Q: What are the two sequences?

A: The target is the flagellar protein FlaF from Roseospira, or possibly one domain of it: MTPDDASRPTPPSTAEDDATALARVAVVLSSARESGDPVALDSALDLNLYLWVGIRTLVRRPDNALPPEVKDNLLHLSAYVARKCVHERATLDDADIGTLINANLQIAEGLLEGQLGAASAPV

The starting binder is a nanobody, numbered sequentially along its chain: QVQLQESGGGLVQAGGSLRLSCTYSGQTGILSAMGWFRQAPGKERETVATINLLILSTQYADAVKGRFTISRDNAKDTVYLEMNSLKPEDTAVYYCASAELPGRRPVYDNWGQGTQVTVSS

A model of the two together, with the target as the first chain:
Amino acid sequence: MTPDDASRPTPPSTAEDDATALARVAVVLSSARESGDPVALDSALDLNLYLWVGIRTLVRRPDNALPPEVKDNLLHLSAYVARKCVHERATLDDADIGTLINANLQIAEGLLEGQLGAASAPV
Amino acid sequence: QVQLQESGGGLVQAGGSLRLSCTYSGQTGILSAMGWFRQAPGKERETVATINLLILSTQYADAVKGRFTISRDNAKDTVYLEMNSLKPEDTAVYYCASAELPGRRPVYDNWGQGTQVTVSS
Repeated sequence: MTPDDASRPTPPSTAEDDATALARVAVVLSSARESGDPVALDSALDLNLYLWVGIRTLVRRPDNALPPEVKDNLLHLSAYVARKCVHERATLDDADIGTLINANLQIAEGLLEGQLGAASAPV
Repeated sequence: QVQLQESGGGLVQAGGSLRLSCTYSGQTGILSAMGWFRQAPGKERETVATINLLILSTQYADAVKGRFTISRDNAKDTVYLEMNSLKPEDTAVYYCASAELPGRRPVYDNWGQGTQVTVSS
């Protein structure tokens, strides 16, 4: 057995895995909004915050290969998510919730589009 | 309240090239996507090319793949459509459109006035 456990404790996620996670949280947010249940919305916002804290951490890794402009976009969005889900939670309106949902979906879509464009070159 | 101004249309012979420009201003939210659409006389408007402004991925209609390129110049707040190897069937009014994140289900809510492209044989 090779001792590669120290160099690879957790396998990196794929673009498909990341898109799936974003889309799932967008569905949870959408369902909570449609339900009108404030407990469900609080849970969905916590889940979204947890997701975006993870995204911020991954984007800040020195070995992250995303283009610099995309990293900047994701960092900017992570700050927006933290502001809405933590600081401004009590004053969120429907447009804010829609922005959180649609940001997740737009990124998921872009990740899948990028994967399709690179399908013949799986680097 | 995004405002879109198109330019660069005109008359060109088949096989020629044009570059369309779409300058945007007045955004209050996050622009999530922009695209070029076209409508020929008697036909429905169709998608030509789109760009996801968050991930910078692009999509093209099959009829224009390999000939047209959508791009964004972030410094100039401008999206371009470079059109090469133009054919008479590319003749249409070309529209720029944008989508913002707070909008309802991502549809293109803001449209330019259109610019005519005419390709003569």

All structures and binding effects here are computed, not measured.

Q: Where does the nanobody sit?

A: On a helical surface. In CDR2, Leu54, Ile55 and Leu56 cover a greasy patch made of the target's Val70, Leu77, Ile107 and Leu111. The binder's Ser32 and Asn52 hydrogen-bond with target Gln106, while Leu101 in CDR3 lies against target Thr99, Asn102 and Ala103.

Q: What do I30F in CDR1 and R105S in CDR3 do in the first round?

A: The modelled interaction gets much weaker. Ile30 only grazes target Leu77, and Arg105 only brushes target Asn102, yet the variant has no reliable pose. Such slight contacts don't explain the loss, and the starting design stays.

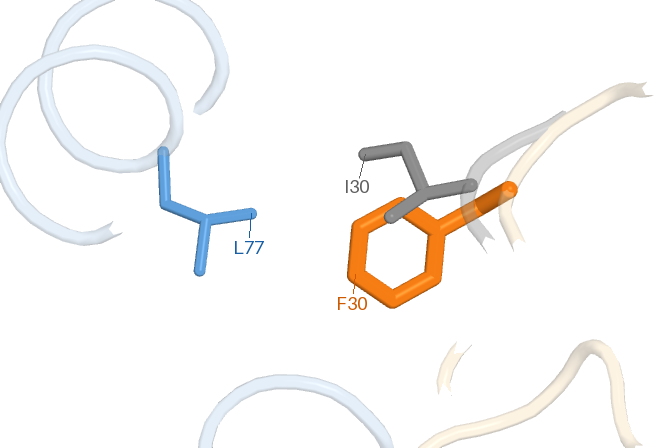
I30F near target Leu77, with the variant laid onto the earlier pose, the old side chain gray, the new one orange and target residues blue. Only one of the repeated predictions is pictured each time, with dashes for its possible hydrogen bonds; the text goes by what most predictions agree on, which may be fewer bonds.

Q: What about L56F with L101S?

A: This also greatly weakens the modelled interaction, and no placement is trustworthy. Leu56 normally rests on target Glu69 and Val70, where a ring may fit poorly. Serine at 101 would give up leucine's nonpolar cover of target Thr99 and Ala103. Either could be responsible.

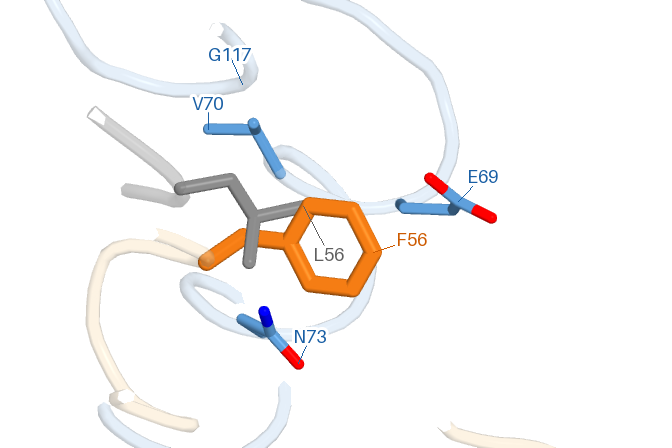
L56F beside target Glu69, Val70, Asn73 and Gly117.

Q: And P102F with V107R, both in CDR3?

A: The modelled interaction gets stronger, making this the running best. Phe102 settles against target Ala95, which proline only skimmed. Val107 had no lasting contact, whereas the long, positive Arg107 forms a salt bridge with target Glu109. The pose shifts too, and the binder's Gly103 gains a backbone hydrogen bond to target Thr99, so the credit can't be divided.

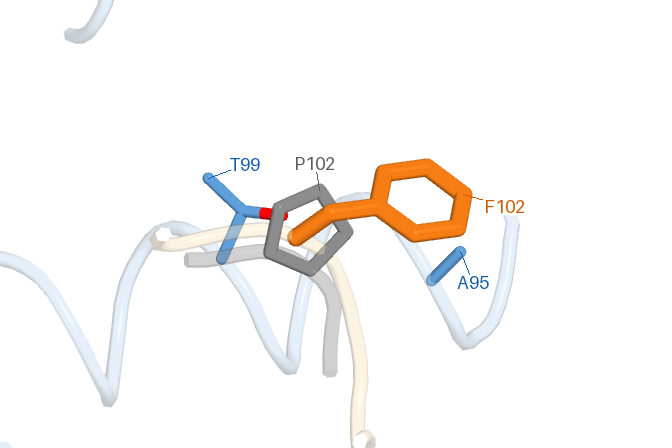
P102F beside target Ala95 and Thr99.

Q: What follows from I55T and F102L?

A: A stronger modelled interaction, and both mutations carry forward. The smaller, more polar Thr55 touches target Ile107 and Gly110, as isoleucine did. Leu102 gives up the ring's contact with target Ala95 and merely brushes target Thr99 and Asn102. These contacts don't account for the gain.

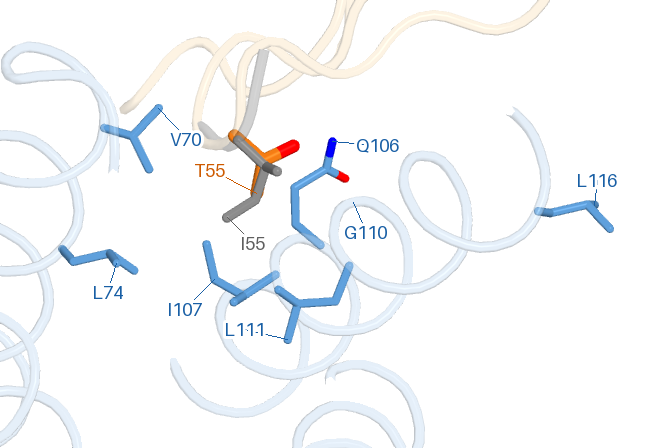
I55T among target residues including Val70, Ile107, Gly110 and Leu111.

Q: How do L102P and G103N fare?

A: They strengthen the modelled interaction and join the running best. The restored proline now nestles against target Ala95 and Gly98. Asn103 keeps glycine's backbone hydrogen bond to target Asn102 and also leans on that residue. The binder's Arg104 loses a salt bridge to target Glu34, but moves away from the like charge of target Arg33. Replacing glycine and adding proline may steady the loop.

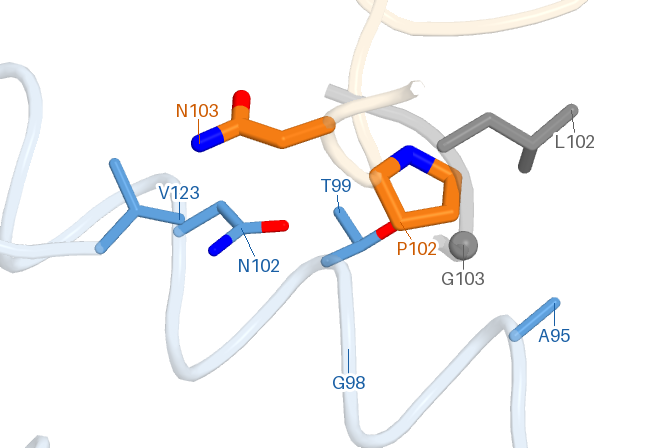
G103N and L102P near target Ala95, Gly98, Thr99 and Asn102, with the old binder laid onto the new pose.

Q: What happens with N103S and R105N?

A: The modelled interaction gets weaker, so neither is kept. Ser103 retains the backbone bond to target Asn102 but no longer packs against it, perhaps being too short. Binder position 105 has no stable contact either way. Regaining the salt bridge from Arg107 to target Glu109 doesn't make up the difference.

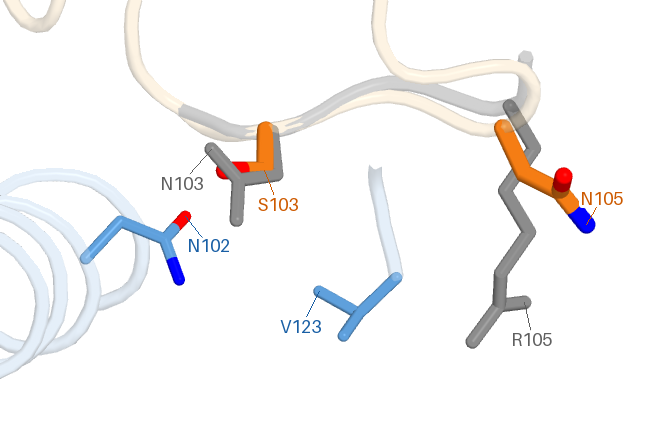
N103S and R105N with target Asn102 and Val123.

Q: What does the pair S32Y and L101F do?

A: It leaves the modelled interaction far weaker. Tyr32 still touches target Gln106 but lacks serine's backbone hydrogen bond to it. Phe101 keeps leucine's contacts and reaches Gln106 as well, while the binder's Asn52 and Leu54 stop packing there. The rings may crowd that glutamine.

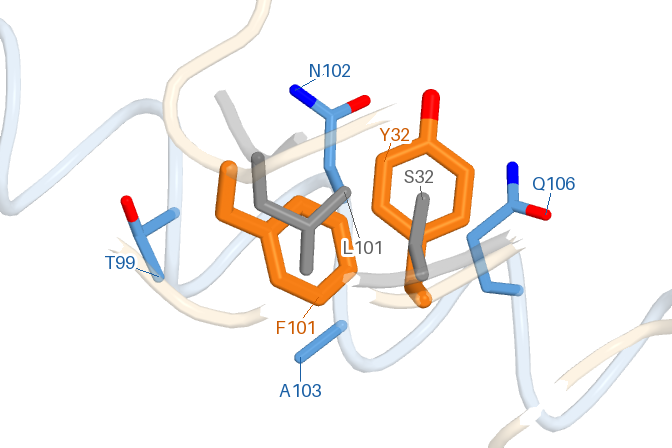
L101F and S32Y around target Thr99, Asn102, Ala103 and Gln106.

Q: And S32Y with Q59R?

A: The modelled interaction weakens. In CDR2, Arg59 adds a salt bridge to target Glu113, which glutamine only rested against. But Tyr32 again lacks the backbone bond to target Gln106, Asn52 and Leu54 again stop packing on it, and the binder's Arg107 loses the hydrogen bond it makes there in the running best. The recurring pattern points toward tyrosine as the problem.

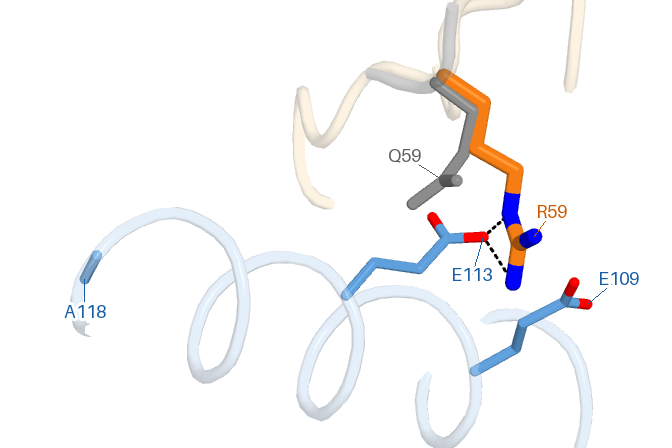
Q59R near target Glu109, Glu113 and Ala118.

Q: What comes of L54F and L101G?

A: A weaker modelled interaction. Glycine removes the side chain covering target Thr99, Asn102 and Ala103, leaving a backbone bond to Asn102. Phe54 keeps target Asn73, Leu77 and Gln106 but trades Ile107 for Asn102 and Ala103, possibly filling the vacated space. The pose moves, and the binder's Ser32 and Asn52 lose their hydrogen bonds with target Gln106.

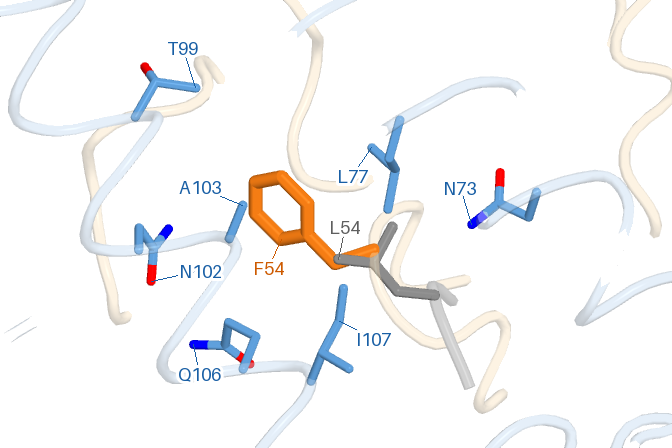
L54F among target residues including Asn73, Leu77, Ala103, Gln106 and Ile107.

Q: How about L56F with S57D?

A: The modelled interaction gets much weaker, with no dependable pose. Ser57 normally hydrogen-bonds to target Glu113, so aspartate would likely bring two negative charges together. Phenylalanine again replaces the leucine lying on target Glu69 and Val70, though it never appears alone.

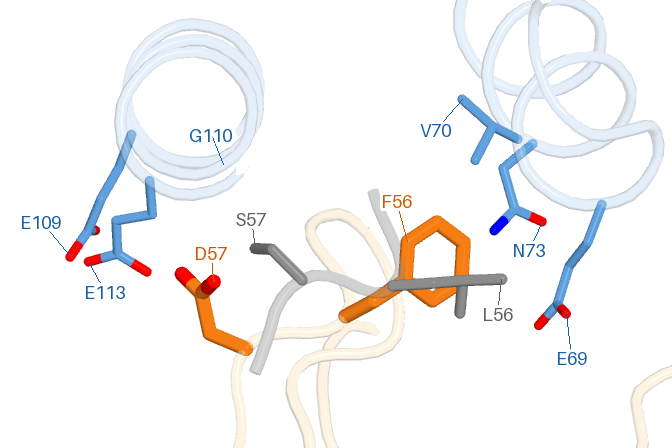
L56F and S57D facing target residues including Glu69, Val70, Gly110 and Glu113.

Q: What about S32P and R107L?

A: Together they weaken the modelled interaction sharply, and the binder's position becomes uncertain. Both original residues hydrogen-bond to target Gln106. Proline has no backbone NH and restricts the loop, while leucine's side chain cannot hydrogen-bond, so both links are plausibly lost.

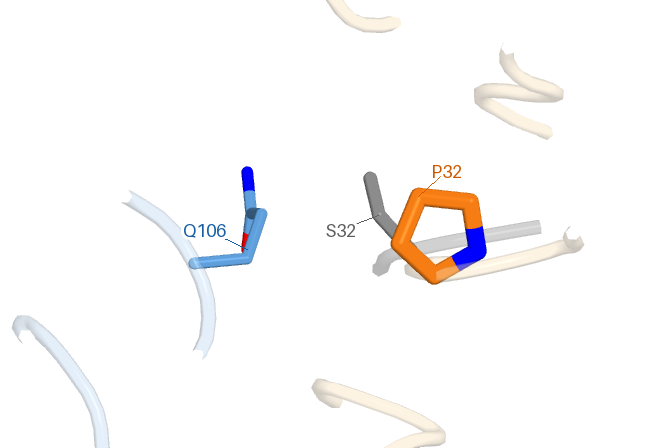
S32P beside target Gln106.

Q: And N52S with T55S?

A: The modelled interaction is far weaker, and no convincing pose emerges. Serine may be too short to replace Asn52's bond to the backbone of target Gln106. At 55, it lacks the methyl group that probably helps threonine meet target Ile107 and Gly110.

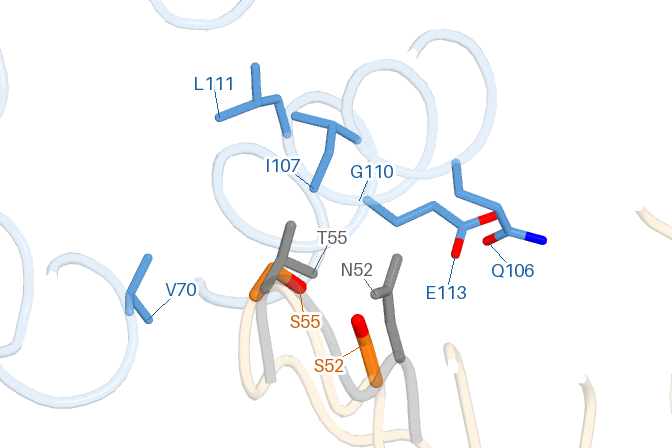
T55S and N52S near target residues including Gln106, Ile107 and Gly110.

Q: What do L53N and L101E do?

A: They make the modelled interaction much weaker, again without a reliable pose. Leu53 binds target Asn73 through its backbone, which asparagine could in principle also do. Glutamate at 101 is the likelier culprit, since it would put a charge where leucine covers target Thr99, Asn102 and Ala103.

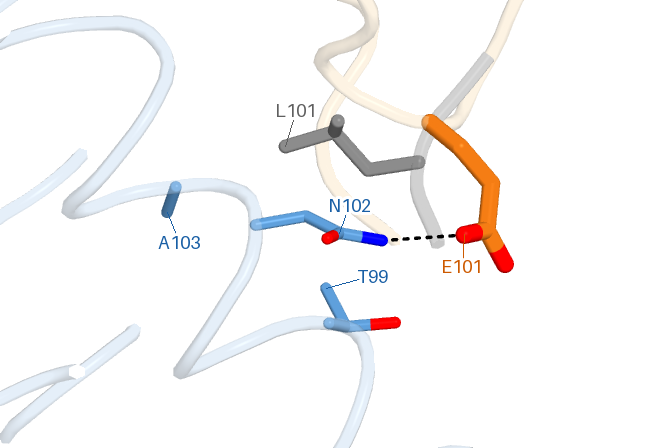
L101E beside target Thr99, Asn102 and Ala103.

Q: What is the result of Q59S and P102T?

A: A far weaker modelled interaction. The short Ser59 loses glutamine's contact with target Glu113. Thr102 keeps target Ala95 and adds a backbone bond to target Asn102, but leaves Gly98. The binder shifts, and its Ser32 and Asn52 lose their hydrogen bonds with target Gln106.

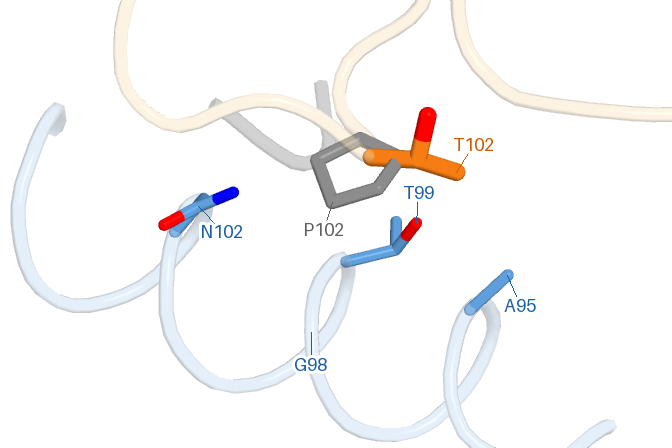
P102T near target Ala95, Gly98, Thr99 and Asn102.

Q: And T55V with N103G?

A: The modelled interaction gets much weaker. Val55, shaped like threonine but without its hydroxyl, keeps target Gly110 and swaps Ile107 for Val70. Gly103 hardly meets target Asn102, losing both packing and the backbone bond. The pose changes as well, so neither mutation can be singled out.

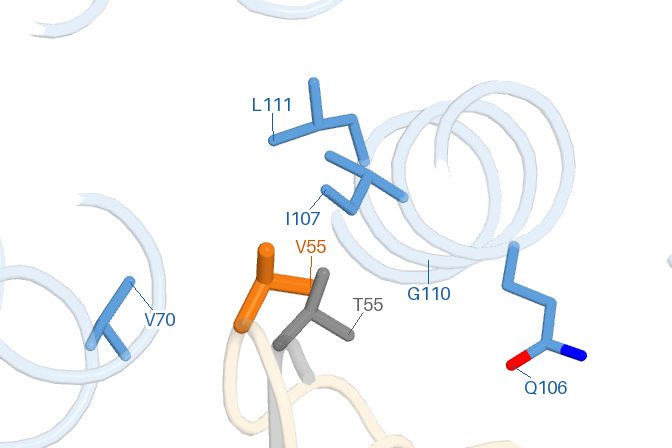
T55V among target Val70, Gln106, Ile107, Gly110 and Leu111.

Q: Which design is best overall?

A: The one from round five, carrying I55T, G103N and V107R, with Pro102 restored. Its modelled interaction is much stronger than the starting design's, and its interface is confidently predicted: QVQLQESGGGLVQAGGSLRLSCTYSGQTGILSAMGWFRQAPGKERETVATINLLTLSTQYADAVKGRFTISRDNAKDTVYLEMNSLKPEDTAVYYCASAELPNRRPRYDNWGQGTQVTVSS

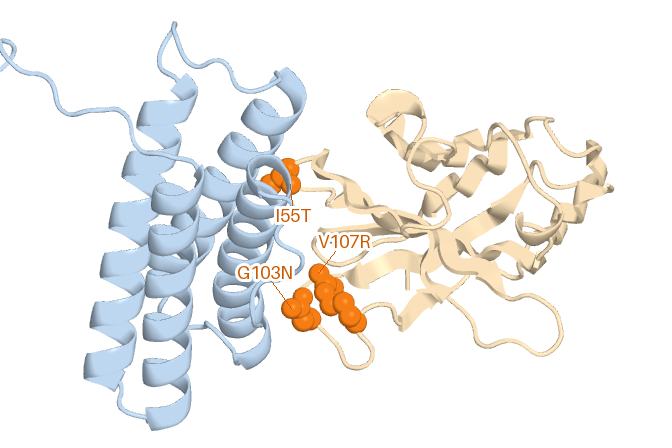
The final complex, with the target pale blue, the binder pale orange and side chains that differ from the start as orange spheres.

Q: What does this target want from a binder?

A: Mutations came in pairs, so single-position preferences are inferences. The predictions favor surrounding target Gln106 with hydrogen-bonding partners: a small Ser32, Asn52 and Arg107. They favor leucines at binder positions 54, 56 and 101 for nonpolar cover, Thr55 against target Ile107 and Gly110, and the backbone of binder residues 53 and 54 bonded to target Asn73.

In CDR3, Pro102 suits the small target residues Ala95 and Gly98, and Asn103 suits target Asn102. The acidic edge is met by neutral, polar Ser57 and Gln59 at target Glu113, and by framework Arg72 at target Glu69.

The predictions argue against rings at binder positions 32, 54, 56 and 101, tiny or charged residues at 101, and negative charge near target Glu113. Above all, avoid trading the contacts around target Gln106 for a new salt bridge or hydrogen bond elsewhere.